# Substitutions in a minibinder against a Roadblock/LAMTOR2 domain

The site on this Roadblock/LAMTOR2 domain-containing protein from Ferriphaselus poses two chemical problems at once. An exposed strand edge offers backbone hydrogen bonds, while beside it lies a largely nonpolar helical surface rimmed by acidic residues.

Target sequence: MHDDSLRVWRESPVFKAVCRAEMDELRASTPSVQAAIIATADGFDVADVCSDKRYSPARLSAMASSMMALAGAVAKEADYPDCGSLIVESSGGKTIMMSLPGTDGRLVLLVIADNSTPFGMLLMNGRQCAHRIQKRLNLTSDSTN

Starting binder, 74 residues: DDDDDDEINIRFIIDDDGKISVKIIANENGEERLLPEFALKDGKFEPIGGPEDIAAKFADTALQLIQAALEFAQ

Here is the predicted structure of the unmutated complex.
């Protein structure tokens, strides 16, 4: 696997700050959000915003990358090229995982929220966050090339 | 208009009794189609609607995904 861009993203203070700013906007527009994390496909956290120190960004990033890889395998078995999002809902809350568009599954947004926000709104707001990060990533990726 | 790639979206629903159901939604050129819904019973996925041949495609990989999802729900 050629993953030079993954290491650059993981180690870039500017990119980390962009991710945190956009995830903070997600929390501002979506009060149910308790944590949000950007992770690489190989399981490393890039950036996080968490309301509660009980969440381990490193552990959650590793779990999110594993789950999205399994979801991609499910997609291929069903004759689809990819899985765009993975959602876990329970009475205790919602966890949403989604690939950042345009990153070929190499970056994942994980969002943990309580149940006070309707599912459709949480998903829509999460997708907007991922899209805003991807747009700014293109500017960062172009400058590092 | 820039997400014309076909994909699936997977939604796990865990009820208060710990029962798990899975909804898989296919997106084909912007049109959504619900693939059959499944429930986990006695360690096996069983379809609760739709074609049974699709359930066989998901068995082992979906079980691994369910185990990971249960860890998040805790």
């Amino acid at each position: 696997m050629h993953d030079d861009s993954l290491r650059v993203w993981r180690e870039s203070p500017v990119f980390k700050a962009v991710c945190r700013a956009e995830m903070d906007e997600l929390r501002a527009s979506t009060p149910s959000v308790q944590a949000a994390i950007i992770a690489t496909a190989d399981g490393f956290d890039v950036a996080d915003v968490c309301s509660d120190k009980r969440y381990s960004p490193a552990r959650l990033s590793a779990m999110a990358s594993s789950m999205m890889a399994l979801a991609g395998a499910v997609a291929k078995e069903a004759d689809y090229p990819d899985c765009g999002s993975l959602i876990v809902e329970s009475s205790g809350g919602k966890t949403i995982m989604m690939s950042l568009p345009g990153t070929d599954g190499r970056l994942v947004l994980l969002v943990i929220a309580d149940n006070s926000t309707p599912f459709g709104m949480l998903l829509m707001n999460g997708r907007q966050c991922a899209h805003r990060i991807q747009k700014r990533l293109n500017l960062t990726s172009d400058s590092t090339n | 208009d820039d997400d014309d790639d076909d994909e699936i979206n997977i939604r796990f629903i865990i009820d208060d009794d710990g029962k798990i159901s899975v909804k898989i939604i296919a997106n084909e050129n912007g049109e959504e189609r619900l693939l059959p819904e499944f429930a986990l019973k006695d360690g096996k996925f069983e379809p609760i609607g739709g074609p049974e041949d699709i359930a066989a495609k998901f068995a082992d990989t979906a079980l691994q995904l369910i185990q990971a999802a249960l860890e998040f729900a805790q």

The binder's first strand pairs with the target's edge from Asp82 to Glu89, its helix lies along the target's helical surface, and its second and third strands meet target Tyr80. All structures and binding effects here are computed, not measured. Each step makes its substitutions in the binder, starting from the running best.

## Step 1: aspartate 6 to lysine, phenylalanine 72 to leucine

Predicted affinity is about the same, so the starting design stays. Binder Phe72 touches target Leu60, Met63, Met67, Thr95 and Leu110, whereas leucine keeps only Met63. Binder Lys6 adds contact with target Tyr80, which may compensate, or the ring may simply be dispensable.

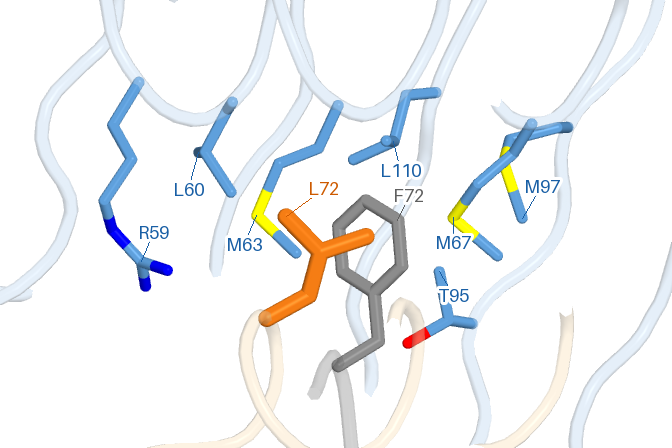
Phenylalanine 72 (old side chain, gray) to leucine (new, orange), with target residues including Leu60, Met63 and Met67 in blue. Dashes in these pictures mark polar contacts in a single prediction; only those that persist from model to model count as bonds in the text.

## Step 2: glutamate 28 to phenylalanine, leucine 35 to phenylalanine

This pair lowers predicted affinity and is dropped. The new rings rest against target Pro81 and Tyr80, but binder Glu28 and Arg33 no longer supply hydrogen bonds to Tyr80. Nonpolar contact seems a poor replacement for those bonds.

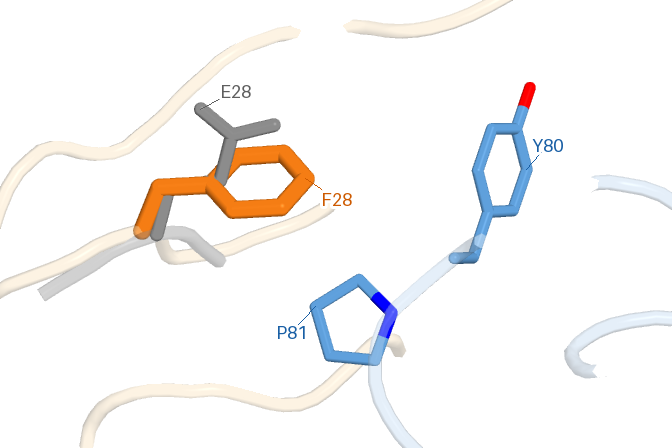
Glutamate 28 to phenylalanine, beside target Tyr80 and Pro81.

## Step 3: phenylalanine 12 to isoleucine, alanine 73 to leucine

Predicted affinity is higher, and this becomes the running best. Binder Ile12 keeps the strand pairing but gives up target Val88, which binder Leu73 now reaches as alanine did not. The helix may be taking over packing from the strand, though neither substitution is tested alone.

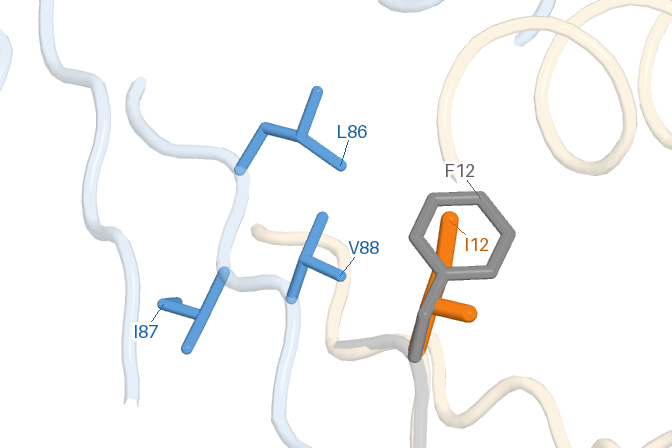
Phenylalanine 12 to isoleucine, with target Leu86, Ile87 and Val88.

## Step 4: glutamate 7 to isoleucine, leucine 65 to arginine

Predicted affinity hardly moves, and the running best stands. Binder Leu65 contacts target Met67, Leu70, Ala71 and Leu86; arginine retains only Leu70. The binder shifts, and fresh contacts with target Met67, Ala78, Asp82 and Val88 may offset the loss.

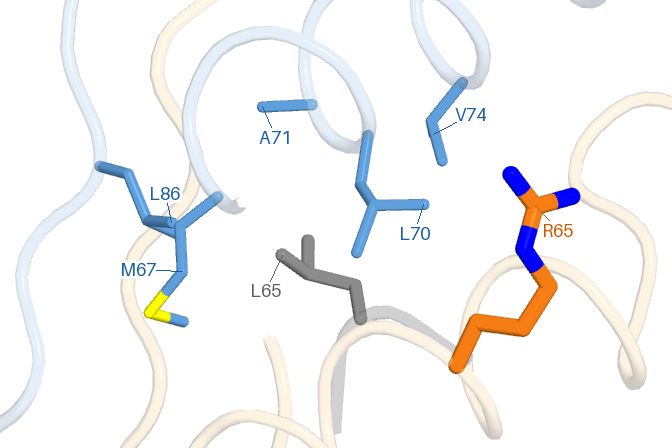
Leucine 65 to arginine, near target Met67, Leu70 and Leu86.

## Step 5: glutamate 28 to leucine, arginine 33 to leucine, leucine 73 to serine

The result is lower predicted affinity, and nothing is kept. The leucines cannot hydrogen-bond to target Tyr80 through their side chains, and the small, polar serine loses target Val88. Either region could account for the decline.

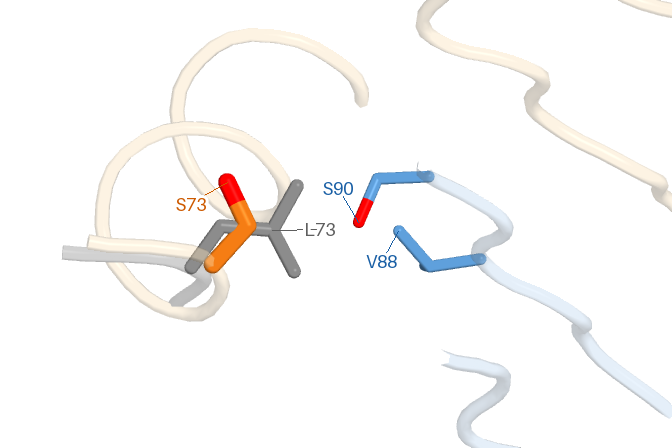
Leucine 73 to serine, with target Val88 and Ser90.

## Step 6: glutamine 64 to methionine, alanine 69 to glycine, phenylalanine 72 to threonine

These substitutions give lower predicted affinity and are discarded. Binder Met64 only grazes target Leu70, Gly69 loses target Val88, and Thr72 keeps just target Met63 from the ring's partners. Thinner packing is a plausible cause, and glycine and threonine also tend to destabilize helices.

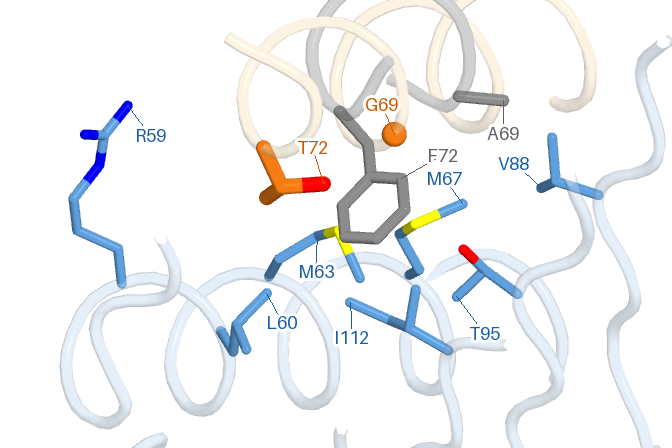
Phenylalanine 72 to threonine and alanine 69 to glycine, near target Met63, Met67 and Val88.

## Step 7: aspartate 6 to isoleucine, threonine 61 to isoleucine, glutamine 64 to tyrosine

Predicted affinity comes out lower, leaving the running best in place. Binder Ile61 loses threonine's hydrogen bond to target Glu77 without packing against that residue instead. Binder Leu65 and Phe72 also shed contacts, so the bulkier helix face may seat less well.

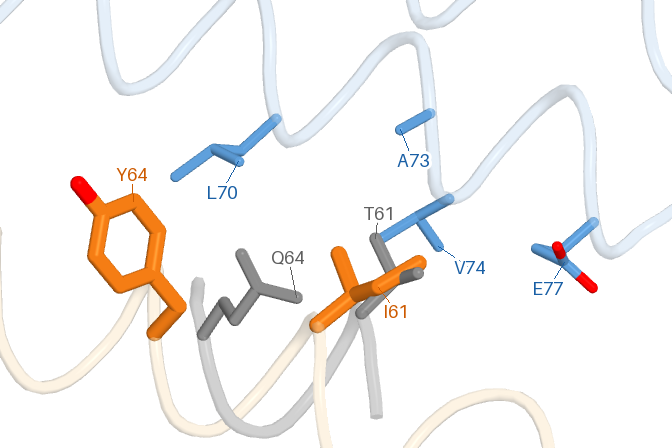
Threonine 61 to isoleucine and glutamine 64 to tyrosine, with target Leu70, Val74 and Glu77.

## Step 8: aspartate 4 to valine, isoleucine 10 to tyrosine, phenylalanine 58 to leucine

Predicted affinity is far lower, and the set is dropped. Binder Tyr10 keeps isoleucine's contacts and adds hydrogen bonds to the backbone of target Ala71 and Ala75. However, binder Ile8 loses target Val74 and Cys83, suggesting that the ring crowds its neighbour. Binder Leu58 also loses target Glu77 and Ala78.

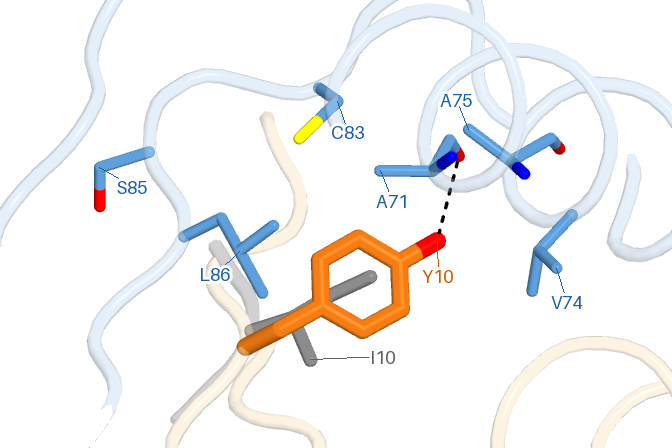
Isoleucine 10 to tyrosine, among target Ala71, Val74, Ala75 and Cys83.

## Step 9: glutamate 7 to proline, isoleucine 10 to tyrosine, phenylalanine 58 to tryptophan

This design has much lower predicted affinity and is set aside. It cannot be placed reliably on the target, so contacts offer no explanation. Tyrosine at binder position 10 is again a suspect, and proline may distort the pairing strand.

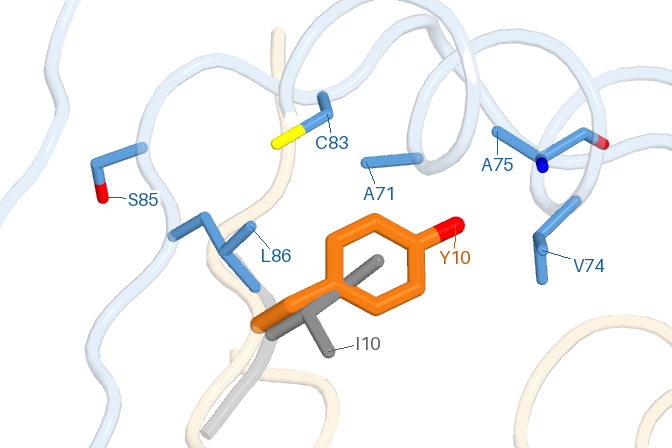
Isoleucine 10 to tyrosine, with target Ala71, Cys83 and Leu86.

## Step 10: glutamate 7 to valine, arginine 11 to glutamate, isoleucine 12 to methionine

Lower predicted affinity keeps these out of the running best. Binder Arg11 forms a salt bridge with target Glu89, and glutamate puts a like charge there instead. Repulsion may outweigh the new packing of binder Val7 against target Asp82 and Gly84, and of binder Met12 against target Val88.

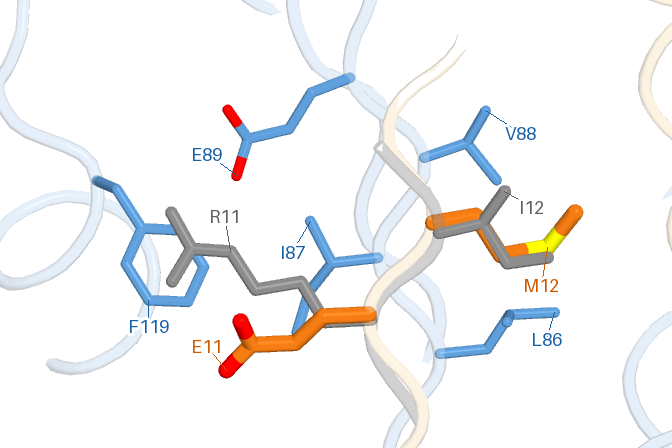
Isoleucine 12 to methionine and arginine 11 to glutamate, with target Val88, Glu89 and Phe119.

## Step 11: isoleucine 10 to tryptophan, isoleucine 12 to leucine, alanine 69 to valine

Predicted affinity is lower, and none of the three is retained. Binder Trp10 reaches the same partners as isoleucine, Leu12 loses target Leu86, and Val69 adds target Met67. The lost packing or the bulk of tryptophan could be responsible; the contacts do not settle which.

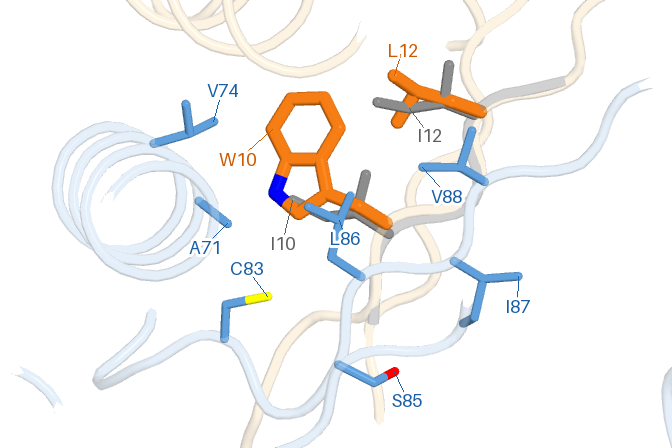
Isoleucine 10 to tryptophan and isoleucine 12 to leucine, near target Val74, Leu86 and Val88.

## Step 12: isoleucine 8 to lysine, arginine 33 to glutamate, leucine 65 to isoleucine

The combination sends predicted affinity far lower and is discarded. No dependable bound arrangement emerges. In the running best, binder Ile8 nestles among target Val74, Ala75, Tyr80 and Cys83, so the cost of burying a charge there is one possible explanation.

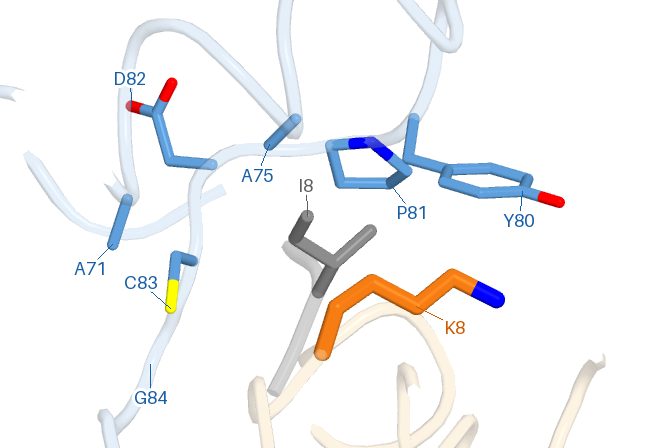
Isoleucine 8 to lysine, with target Ala75, Tyr80 and Cys83.

## Step 13: isoleucine 8 to tyrosine, isoleucine 10 to histidine, glutamate 28 to tryptophan

Predicted affinity is much lower, and the running best holds. Binder positions 8 and 10 leave the target, and the binder moves so that its Ser21 and Lys23 pair with target Glu89 and Ile87. The rings apparently do not fit where the isoleucines sit.

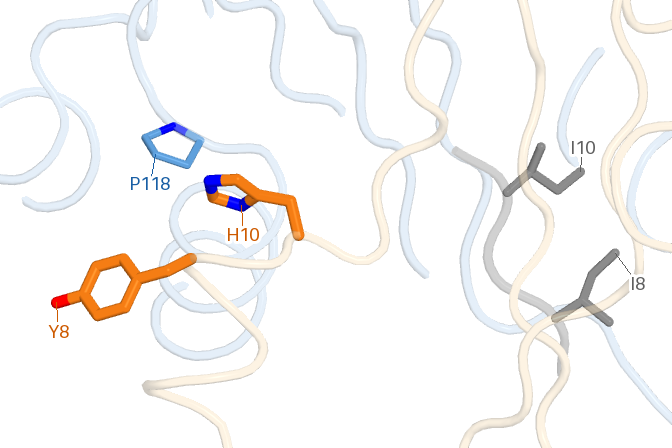
Isoleucine 8 to tyrosine and isoleucine 10 to histidine, with target Pro118 and the old binder overlaid on the new pose.

## Step 14: aspartate 2 to arginine, phenylalanine 58 to leucine, alanine 68 to lysine

Predicted affinity is far higher, and all three enter the running best. Where aspartate makes no lasting contact, binder Arg2 meets target Asp79 and Tyr80 and hydrogen-bonds to the Asp79 backbone. Binder Lys68 stretches across target Met63, Ser66, Met67 and Leu70, a surface alanine scarcely reaches, while binder Leu58 loses target Val74. Longer reach and less negative charge facing an acidic rim may both help, but their shares cannot be separated.

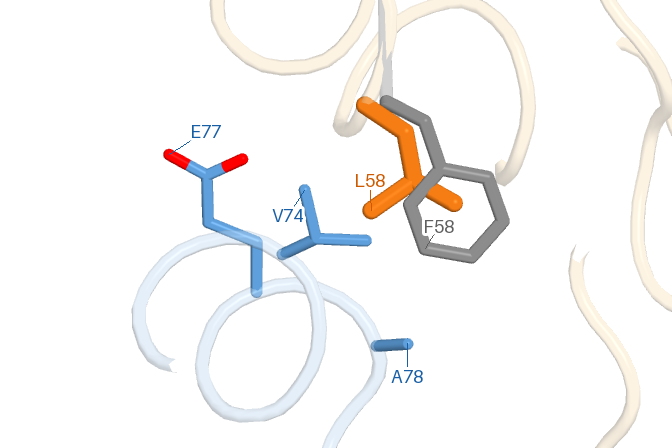
Phenylalanine 58 to leucine, beside target Val74, Glu77 and Ala78.

## Step 15: isoleucine 14 to tyrosine, leucine 58 to isoleucine, threonine 61 to leucine

With higher predicted affinity, this design takes over as the running best. Binder Tyr14 adds contact with target Ser90, and Ile58 recovers target Val74. Binder Leu61 trades a hydrogen bond to target Glu77 for packing against it. Together these gains seem to outweigh the contacts lost by binder Lys57 and Leu65.

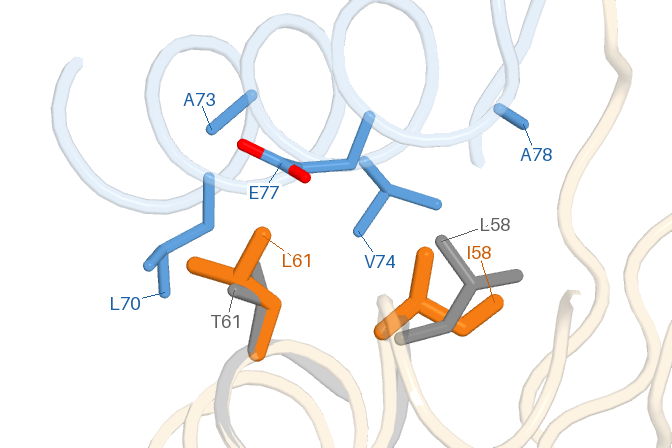
Threonine 61 to leucine and leucine 58 to isoleucine, with target Ala73, Val74 and Glu77.

## Step 16: tyrosine 14 to isoleucine, isoleucine 54 to methionine, phenylalanine 72 to leucine

Predicted affinity is essentially unchanged, so these are not adopted. Binder Leu72 exchanges target Leu60 for Met67 and Val88. Binder Met54 gains packing with target Ala78, while Ile14 loses target Ser90. Gains and losses appear to balance.

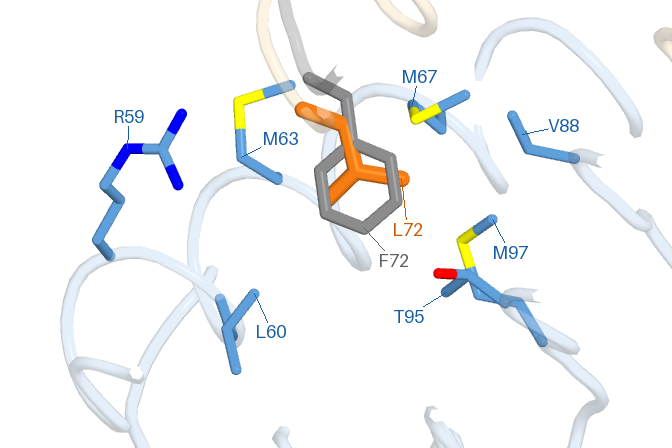
Phenylalanine 72 to leucine, among target Leu60, Met63, Met67 and Val88.

## Step 17: arginine 33 to leucine, isoleucine 58 to leucine

The pair leaves predicted affinity level and is not carried forward. Binder Leu33 loses the hydrogen bond to target Tyr80, while Leu58 adds target Ala78. Binder Arg33 thus looks dispensable, which points toward Glu28 as the more important partner of that tyrosine.

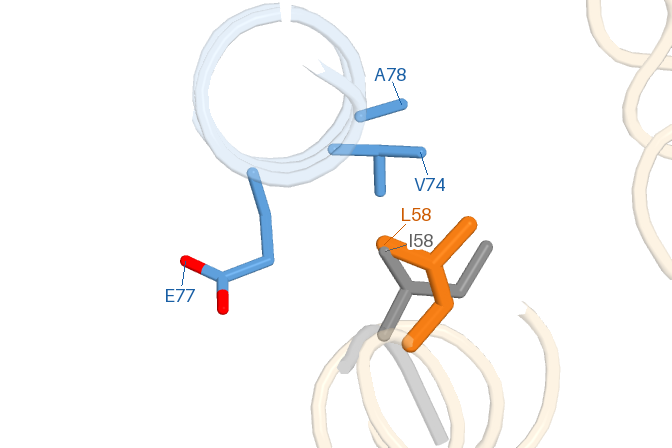
Isoleucine 58 to leucine, with target Val74, Glu77 and Ala78.

## Step 18: isoleucine 8 to valine, arginine 11 to tyrosine, tyrosine 14 to serine

Predicted affinity stays about the same, and the running best remains. Binder Val8 loses only target Val74, and Ser14 loses target Ser90. Binder Tyr11 gives up the salt bridge but still lies against target Ile87 and Phe119. This suggests that losing the bridge does not by itself explain step 10.

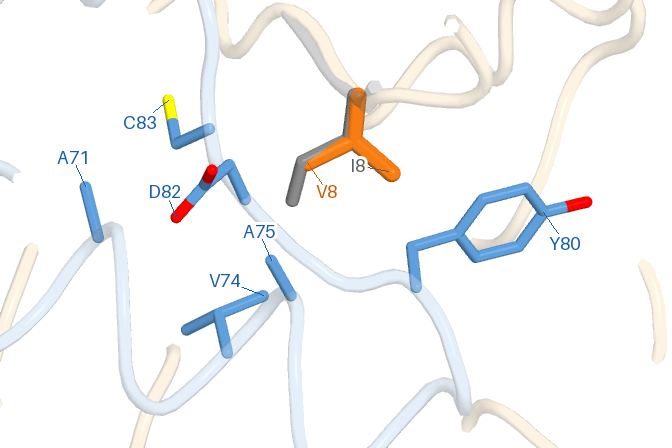
Isoleucine 8 to valine, near target Val74, Ala75, Tyr80 and Cys83.

## The resulting design

The overall best comes from step 15, with far higher predicted affinity than the start and a confidently modelled interface.

Final sequence: DRDDDDEINIRIIYDDDGKISVKIIANENGEERLLPEFALKDGKFEPIGGPEDIAAKIADLALQLIQKALEFLQ

It carries aspartate 2 to arginine, phenylalanine 12 to isoleucine, isoleucine 14 to tyrosine, phenylalanine 58 to isoleucine, threonine 61 to leucine, alanine 68 to lysine and alanine 73 to leucine. In this complex, binder Arg2 has no steady contact and Lys68 retains only target Met67, so the explanation for step 14 is tentative.

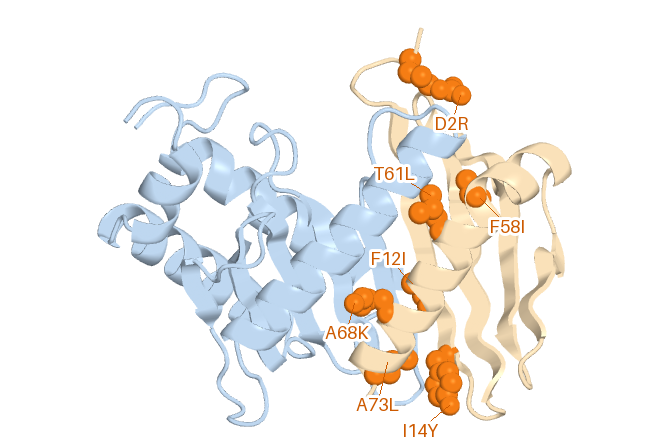
The final complex, with the target pale blue, the binder pale orange and side chains that differ from the start as orange spheres.

## What this target wants from a binder

The predictions favor a strand paired with the target's edge through binder positions 8, 10, 12 and 14. Positions 8 and 10 appear to need compact aliphatic side chains: isoleucine at both, with valine tolerated at 8. Every design with a ring at either, or lysine at 8, has lower predicted affinity, although each carries other substitutions too.

On the binder helix, they favor isoleucine or leucine at 58 and leucine at 61 against target Val74 and Glu77. Further along, the preferred binder has Lys68 over target Met67, phenylalanine or leucine at 72 against target Met63, and Ile12 and Leu73 around target Val88. Small polar residues and glycine at this end of the helix accompany lower predicted affinity.

At the rim, the predictions favor keeping binder Glu28 as a hydrogen-bond partner for target Tyr80, while binder Arg33 is replaceable. Binder position 11 accepts arginine or tyrosine, but an acidic side chain there, facing target Glu89, is best avoided.